Researcher: The target is a Fic family protein from Parasutterella, or possibly one domain of it: MKKWCYEVNEKRNELLKSGDIYDKYLFTFESHLDLLTIHPWVDGNGRTSRLVMNQLQFELGLIPAKILKEDIAEYIDALIKAREGHDPSVFSSFMMALHIRNLQAEITEFKKSQEVSEDKTIFS

The starting design is an 85-residue minibinder: MSETAKRILARFEERMRYALDFDFESEEDFEEVLEAGARRSMKKAVKADVDDESIDKVLSKFLSRRQRKKLIREYRRLLRRFRRQ

The predicted pose of the binder on its target:
């Protein structure tokens, strides 16, 4: 736990100076996997580790990644596959694709909401 | 029980515990997510010929009696189909 905190803080500060958006997200997803593997708490490791990941994303100026209900089963599979295969890229690639997909869905829903709002104002 | 079956059952339980670390707005959403996770694990377990009593024991830790009965009937069907092959 102490080593994890030290390395994460050091890397976050480095990325704030010169990291691109992709490297920042990659760092947050890999840090999340590492924290879950350490399993530092009796309970709530998944919930707490996701909150910590979102806090890191916020500090790095990123849009926080969220895991929707329909994605939970695949997220868990990606965690386990990455740990068992000793290959963090299995998890980070999954999280990157998931986040892009969810952002695209939010943009689509925002555009739909905006169109409905414009229709209502036309008939004022 | 084989070492492969023991590993599959431990992983099954681990997947169920990870799912419990999410917040849900309704009991319906909670049940849906747990059932989906259980079905994914059961598909892997059937290929390793894991017996239904072992599956039921894991399910009893996480699911209501109603949900458990439904899923164990599904598993028994999968297991019978697998064993015919």
């Amino acid at each position: 736990m102490k080593k994890w905190c030290y390395e994460v803080n050091e890397k976050r500060n480095e990325l704030l100076k010169s990291g691109d958006i992709y490297d920042k997200y990659l760092f947050t997803f890999e840090s999340h996997l590492d924290l879950l593997t350490i399993h530092p708490w009796v309970d709530g490791n998944g919930r707490t580790s996701r909150l910590v990941m979102n806090q890191l994303q916020f500090e790095l100026g990123l849009i926080p990644a969220k895991i929707l209900k329909e994605d939970i089963a695949e997220y868990i599979d990606a965690l386990i596959k990455a740990r068992e295969g000793h290959d963090p890229s299995v998890f980070s690639s999954f999280m990157m694709a998931l986040h892009i997909r969810n952002l695209q869905a939010e943009i689509t829903e925002f555009k739909k909401s905006q169109e409905v709002s414009e229709d209502k104002t036309i008939f004022s | 029980m084989s070492e492969t079956a023991k590993r599959i059952l431990a992983r099954f339980e681990e997947r169920m515990r990870y799912a419990l670390d999410f917040d849900f707005e309704s009991e319906e959403d909670f049940e849906e997510v747990l059932e989906a996770g259980a079905r994914r694990s059961m598909k892997k377990a059937v290929k390793a010929d894991v017996d239904d009593e072992s599956i039921d024991k894991v399910l009893s830790k996480f699911l209501s009696r109603r949900q458990r009965k439904k899923l164990i009937r599904e598993y028994r069907r999968l297991l019978r189909r697998f064993r015919r092959q």

Where do they meet?

Modeller: The site includes a helical stretch of the target from K69 to E84 and a patch from G44 to R50. The binder faces it with its first two helices and the loop between them. Every structure and binding outcome here is computed, with no measurement behind it.

Researcher: The first candidate changes E to M at position 14, F to Y at 22, D to A at 29 and K to L at 44. Binder E14 and D29 form salt bridges with target R83 and K69, F22 rests against target R50, I67, I72 and Y75, and K44 grazes target D77. Does this tend to improve or spoil predicted binding?

Modeller: It tends to spoil it badly in the prediction, so the start remains the running best. No reliable bound arrangement emerges, and the blame cannot be placed on any one swap.

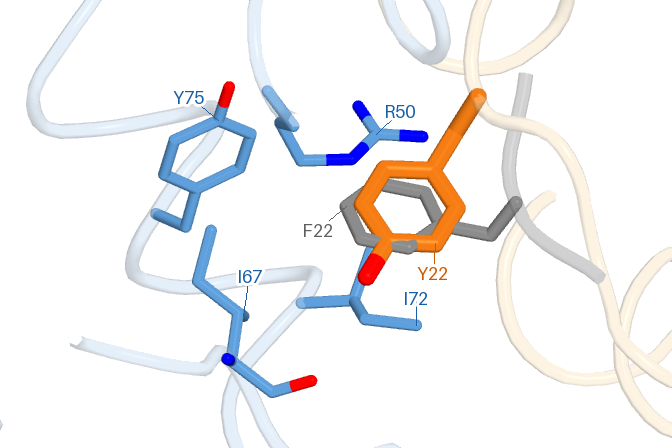
F to Y at position 22 beside target R50, I67, I72 and Y75, with the old side chain gray, the new one orange and target residues blue. These views use one predicted model apiece and draw its polar contacts as dashes; the discussion ignores those that don't recur across predictions.

Researcher: Take G to V at position 37, in helix 2, where glycine makes no lasting contact. Which is expected to bind more tightly, this candidate or the running best?

Modeller: The candidate, by a large predicted margin, and it becomes the running best. V37 sits against target A73, while binder Y18 loses its hydrogen bond to target R83. Valine probably fills a gap beside the small, nonpolar alanine.

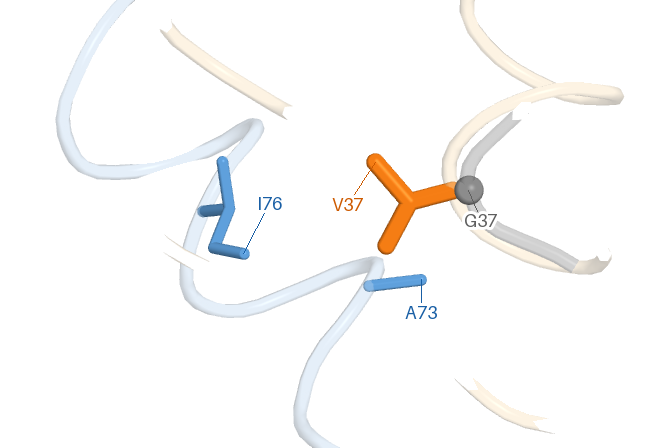
G to V at position 37, with target A73 and I76.

Researcher: Is V to D at position 37, replacing that valine against target A73, harmful or helpful to the modelled complex?

Modeller: Harmful, as modelled, so valine stays. Aspartate only brushes target A73 and I76. Binder R15 and Y18 gain hydrogen bonds, but R15 and F24 lose packing. A charged group seems a poor match for this nonpolar spot.

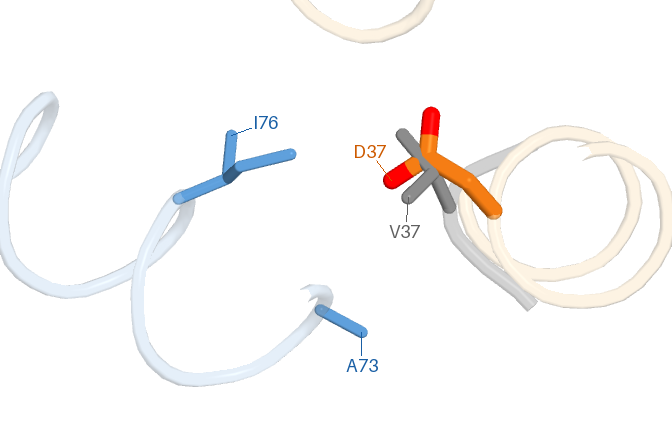
V to D at position 37, with target A73 and I76.

Researcher: Next come R to P at position 15, D to W at 21, F to I at 22 and V to F at 33. Binder R15 touches target I76, D77 and I80; D21 engages target G44, G46, R47 and R50; F22 lies by target I72 and Y75; and V33 meets target K69 and I72. Claim: this is a better predicted binder than the running best. Agree or disagree?

Modeller: Disagree; it is predicted to bind far worse and is dropped. Its placement is too uncertain to read contacts from. Proline may disrupt helix 1, and tryptophan lacks aspartate's charge, but neither effect is isolated.

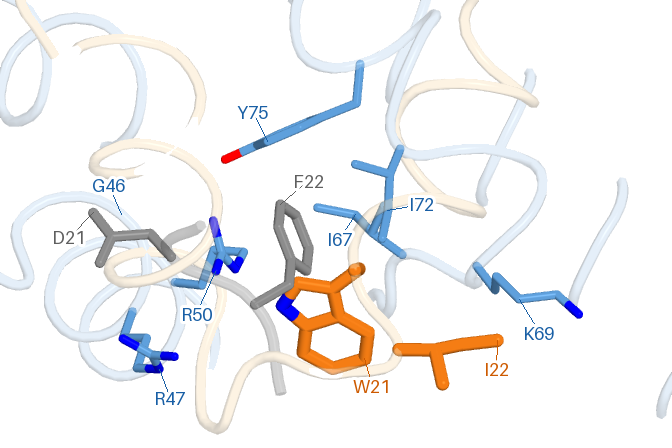
D to W at position 21 and F to I at 22, laid onto the earlier design's pose, with target G46, R47, R50, I67, K69, I72 and Y75.

Researcher: Binder R40, in helix 2, lies against target A73 and E74 and pairs with D77. Weaker or stronger in prediction: the binder with R to K at position 40?

Modeller: Neither, as computed, so arginine stays. Lysine touches the same target residues without the salt bridge, suggesting that this bridge adds little.

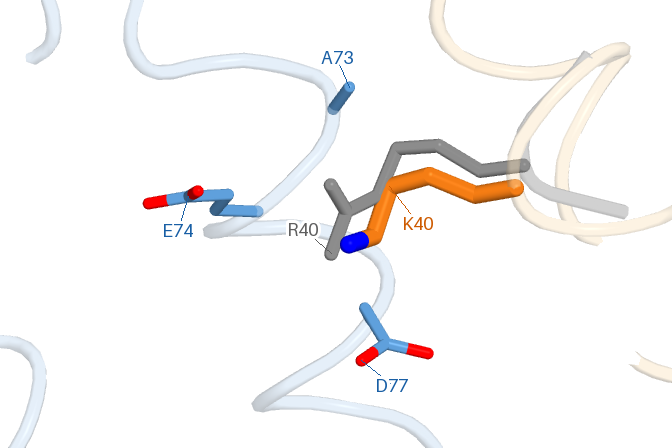
R to K at position 40, with target A73, E74 and D77.

Researcher: Explain whether V to S at position 37, again replacing the valine on target A73, gains or loses predicted affinity.

Modeller: It loses a great deal of predicted affinity, and valine is kept. Serine has no persistent contact with the target, probably being too small and polar to fill the space.

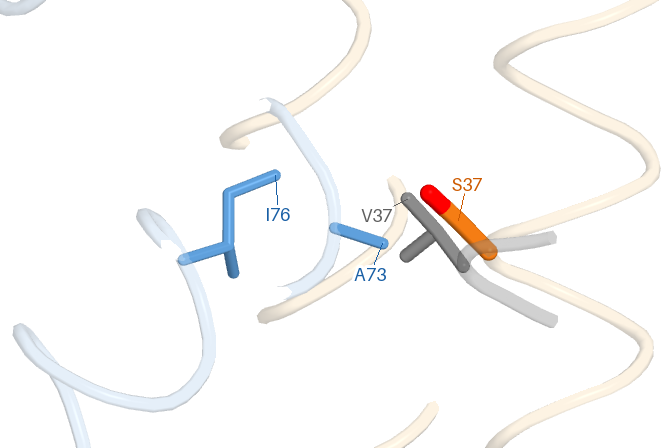
V to S at position 37, with target A73 and I76.

Researcher: Binder Y18, in helix 1, leans on target I76 and I80. Does Y to M at position 18 tend to improve or spoil modelled binding?

Modeller: It tends to improve modelled binding, giving a new running best. Methionine keeps those contacts and reaches target L79, perhaps because a flexible, nonpolar chain settles better into this hydrophobic surface. Binder D21 also gains a hydrogen bond to the backbone of target N45 and no longer sits near the like-charged target D43.

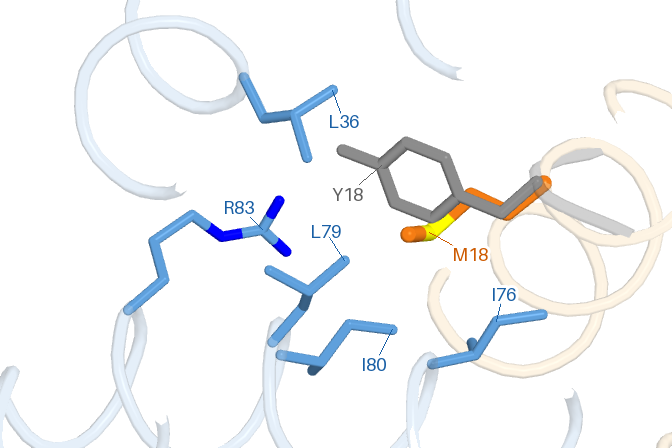
Y to M at position 18, with target L36, I76, L79, I80 and R83.

Researcher: Consider R to Q at position 15, D to E at 29, A to L at 36 and R to A at 40. Binder R15 and R40 both pair with target D77, D29 pairs with target K69, and A36 skims target A73. Which should bind more tightly in the model, this or the running best?

Modeller: The running best is predicted to, and it stays. Q15 still covers target I76 and I80, but the replaced residues' salt bridges vanish, and E29, L36 and A40 make only glancing contact. Losing those charge pairs together may be the cost.

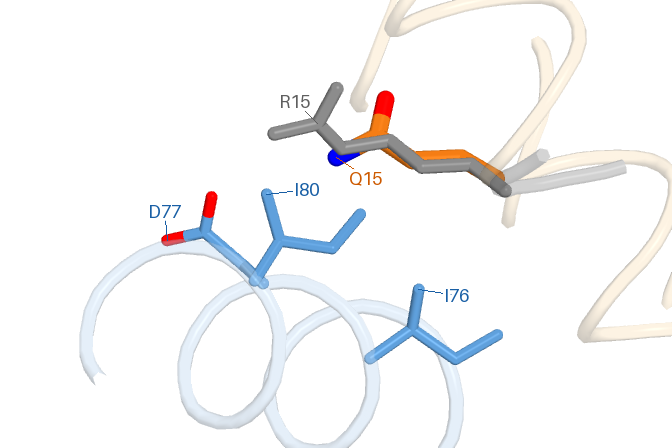
R to Q at position 15, with target I76, D77 and I80.

Researcher: Binder S60, in helix 3, has no stable contact with the target. Is S to R at position 60 harmful or helpful to the predicted complex?

Modeller: Neither; it is predicted to be roughly neutral and is not kept. Arginine also stays off the target, which likely explains the indifference.

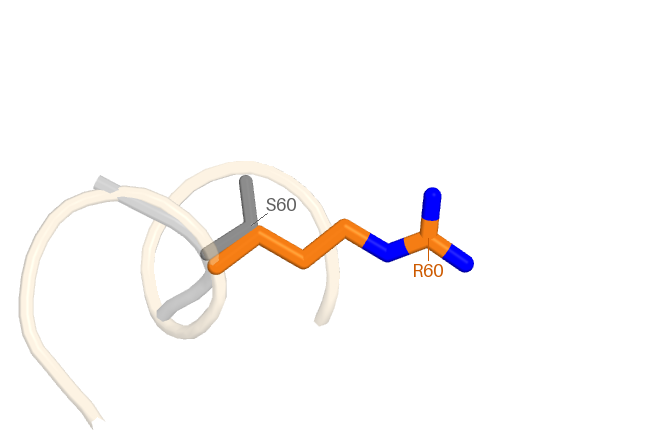
S to R at position 60, with no target residue near enough to draw.

Researcher: In the binder's loop, F22 nestles among target R50, I67, I72 and Y75, and its backbone hydrogen-bonds to R47. Claim: F to L at position 22 makes a better predicted binder. Agree or disagree?

Modeller: Disagree; computed binding is far worse, so phenylalanine stays. Leucine instead meets target L36, Y75, I76 and L79, and neighbouring binder D21 loses contact with target G44 and N45. The loop seems to shift without a broad ring to seat it.

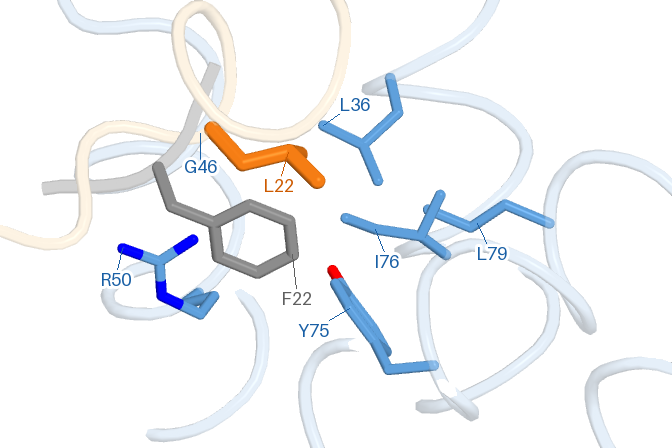
F to L at position 22, with the old binder laid onto the new pose, beside target L36, G46, R50, Y75, I76 and L79.

Researcher: Binder R40 currently touches target A73 and bridges to D77. Weaker or stronger in the model: the binder with R to I at position 40?

Modeller: Neither, by prediction, and the running best stands. Isoleucine lies against target A73 and D77 with no charge pairing, again implying that this bridge is dispensable.

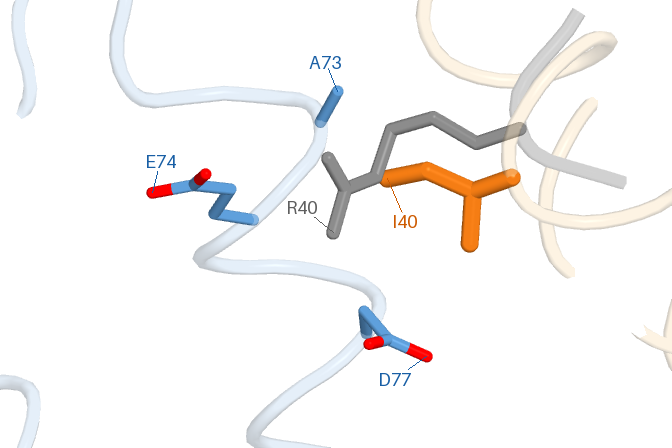
R to I at position 40, with target A73, E74 and D77.

Researcher: Now take E to Q at position 14, L to F at 20, V to A at 37 and R to Y at 40. Binder E14 pairs with target R83, L20 grazes target R47, V37 and R40 touch target A73, and R40 also pairs with target D77. Does the candidate gain or lose predicted affinity?

Modeller: It loses predicted affinity heavily and is discarded. There is no trustworthy pose to interpret. Shrinking V37 is a plausible contributor, given how glycine and serine fare there, but the other swaps may matter too.

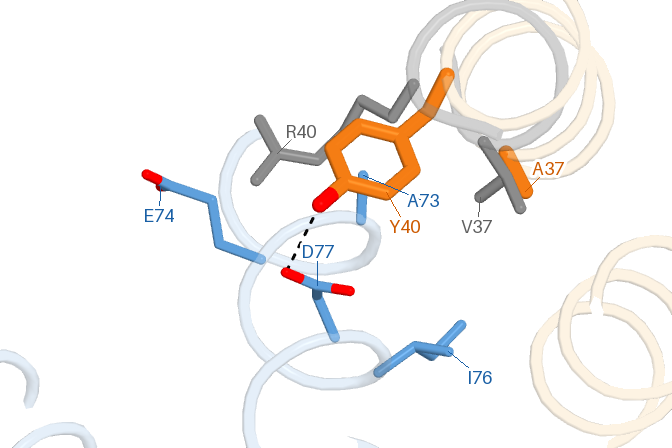
R to Y at position 40 and V to A at 37, with target A73, E74, I76 and D77.

Researcher: Another candidate has R to K at position 15, M to W at 18, F to Y at 24 and I to L at 72. Binder R15 contacts target I76, D77 and I80, M18 covers target I76, L79 and I80, and F24 touches target I72. The binder's own I72, in helix 4, is off the interface. Does this set tend to improve or spoil computed binding?

Modeller: It tends to improve computed binding, and all four swaps enter the running best. K15 and Y24 keep their predecessors' contacts, and L72 stays clear of the target. W18 gives up target I80, retains I76 and L79, and extends to L36, H39, N45 and G46. That wider reach may explain the gain, though tryptophan cannot be credited separately.

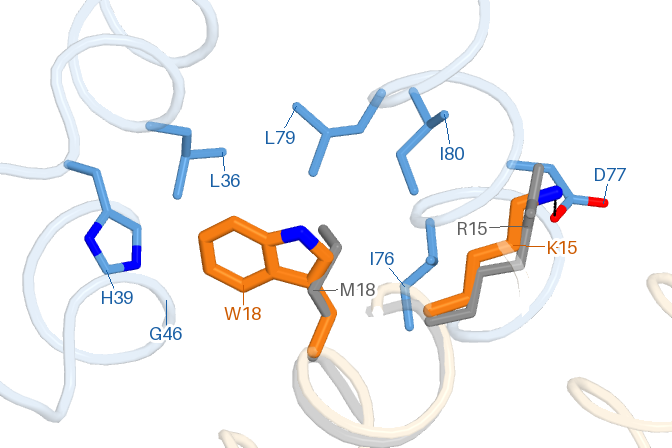
M to W at position 18 and R to K at 15, with target L36, H39, G46, I76, D77, L79 and I80.

Researcher: Combine E to Y at position 14, F to S at 22, Y to F at 24 and D to G at 29. Binder E14 meets target I80 and R83, F22 occupies its pocket by target Y75, Y24 touches target I72, and D29 pairs with target K69. Which is the tighter predicted binder, this or the running best?

Modeller: The running best, by a wide predicted margin, so it is retained. S22 has only a backbone hydrogen bond to target R50, while F24 takes over the packing against target R50, I67, I72 and Y75. The salt bridges from positions 14 and 29 disappear. Apparently a substitute ring in the pocket cannot offset the combined losses.

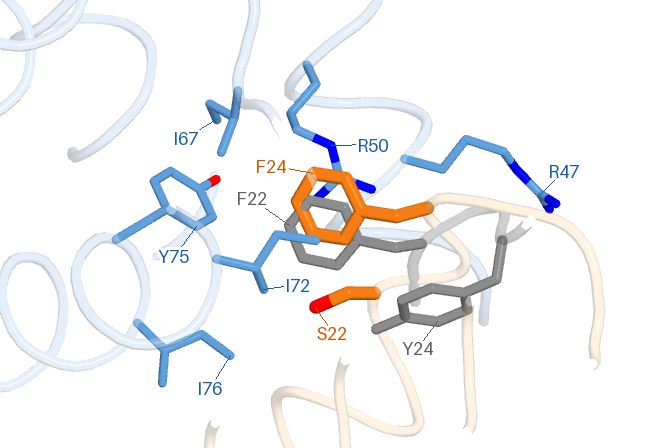
F to S at position 22 and Y to F at 24, with target R47, R50, I67, I72, Y75 and I76.

Researcher: The binder's loop residue D21 hydrogen-bonds to the backbone of target N45, G46 and R47, forms a salt bridge with R47, and also contacts G44 and R50. Is D to L at position 21 harmful or helpful to the modelled complex?

Modeller: Very harmful in the model, so aspartate stays. Leucine touches only target W41, and binder F22 loses its backbone bond to target R47. This stretch of target backbone probably cradles a negative group with its amides, and leucine offers them nothing to bond with.

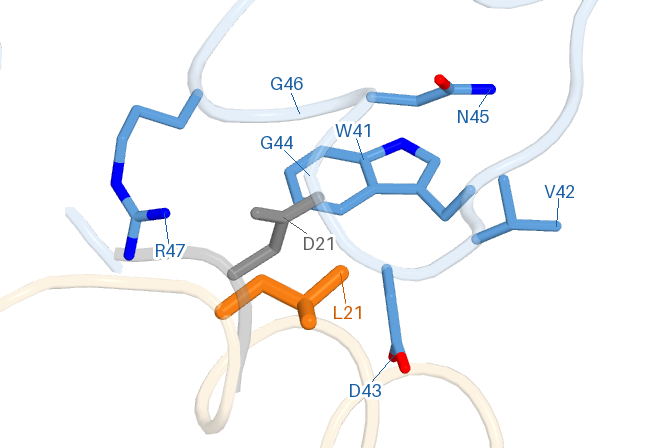
D to L at position 21, with target W41 through R47.

Researcher: Return to binder F22, among target R50, I67, I72 and Y75. Claim: F to W at position 22 beats the running best in predicted binding. Agree or disagree?

Modeller: Disagree; predicted binding is about equal, and phenylalanine remains. Tryptophan preserves that packing and the backbone bond to target R47, although binder W18 loses touch with target L79. The pocket seems to accept a larger aromatic ring without rewarding it.

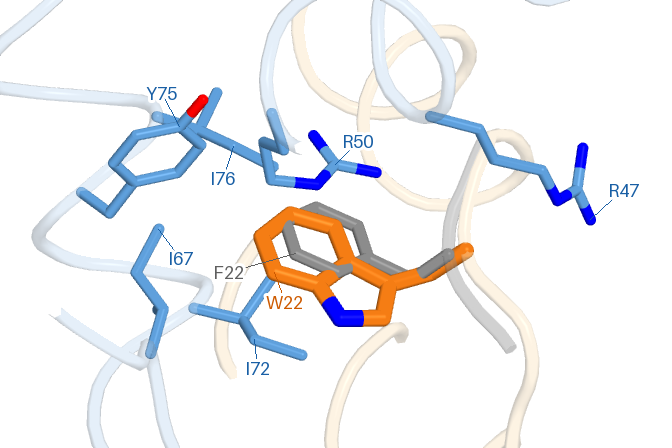
F to W at position 22, with target R47, R50, I67, I72, Y75 and I76.

Researcher: Binder E14, in helix 1, rests on target I80 and pairs with R83. Predicted weaker or stronger: the binder with only E to Y at position 14?

Modeller: Weaker, as predicted, so glutamate is kept. Tyrosine still touches target I80 but trades the salt bridge for a hydrogen bond to R83, and binder R11 loses packing against target E84. A negative charge probably suits the target's arginine better.

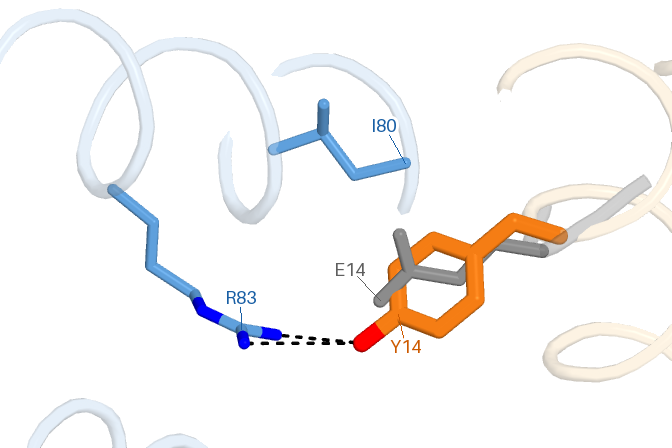
E to Y at position 14, with target I80 and R83.

Researcher: Binder A36, in helix 2, only just reaches target A73. Explain whether A to V at position 36 gains or loses expected affinity.

Modeller: Neither; expected affinity is conserved, and alanine stays. Valine's contact is just as marginal, and binder R40 comes away from target A73. The position is probably too peripheral for the extra bulk to help.

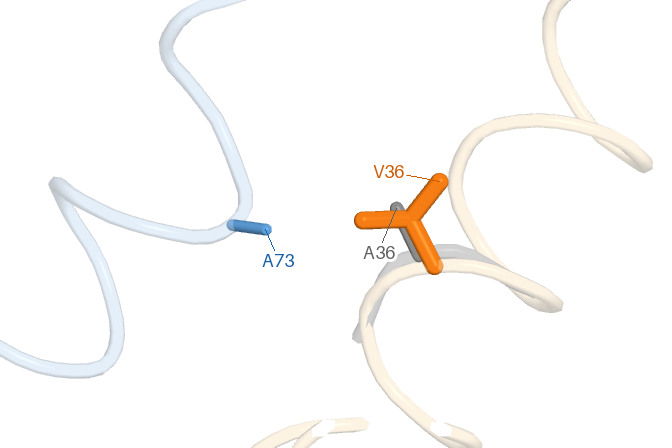
A to V at position 36, with target A73.

Researcher: Which design is best overall?

Modeller: The one carrying K15, W18, Y24, V37 and L72. It has a confidently modelled interface and is predicted to bind far better than the start: MSETAKRILARFEEKMRWALDFDYESEEDFEEVLEAVARRSMKKAVKADVDDESIDKVLSKFLSRRQRKKLLREYRRLLRRFRRQ

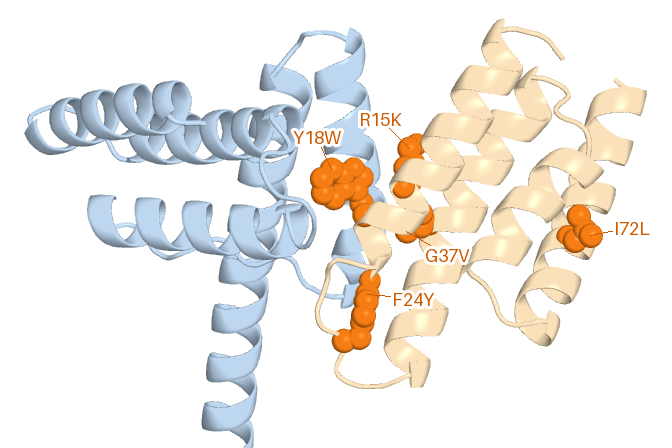
The whole final complex, with the target pale blue, the binder pale orange and side chains that differ from the start as orange spheres.

Researcher: What does this target want from a binder?

Modeller: The predictions favor a loop with aspartate at position 21, bonded to the target backbone from N45 to R47, and phenylalanine or tryptophan at 22, against target R50, I67, I72 and Y75. They favor nonpolar valine at 37, opposite target A73. At 18, methionine does better than tyrosine on the surface around target I76 and L79, and tryptophan belongs to the best combination.

Around that core, they favor glutamate at 14, facing target R83. The best design also keeps a positive residue at 15 for target D77 and a negative one at 29 for target K69, though neither is examined alone. Positions 36, 40 and 60 tolerate their single swaps without predicted gain. The predictions argue against glycine, serine or aspartate at 37, leucine at 21 or 22, and tyrosine at 14.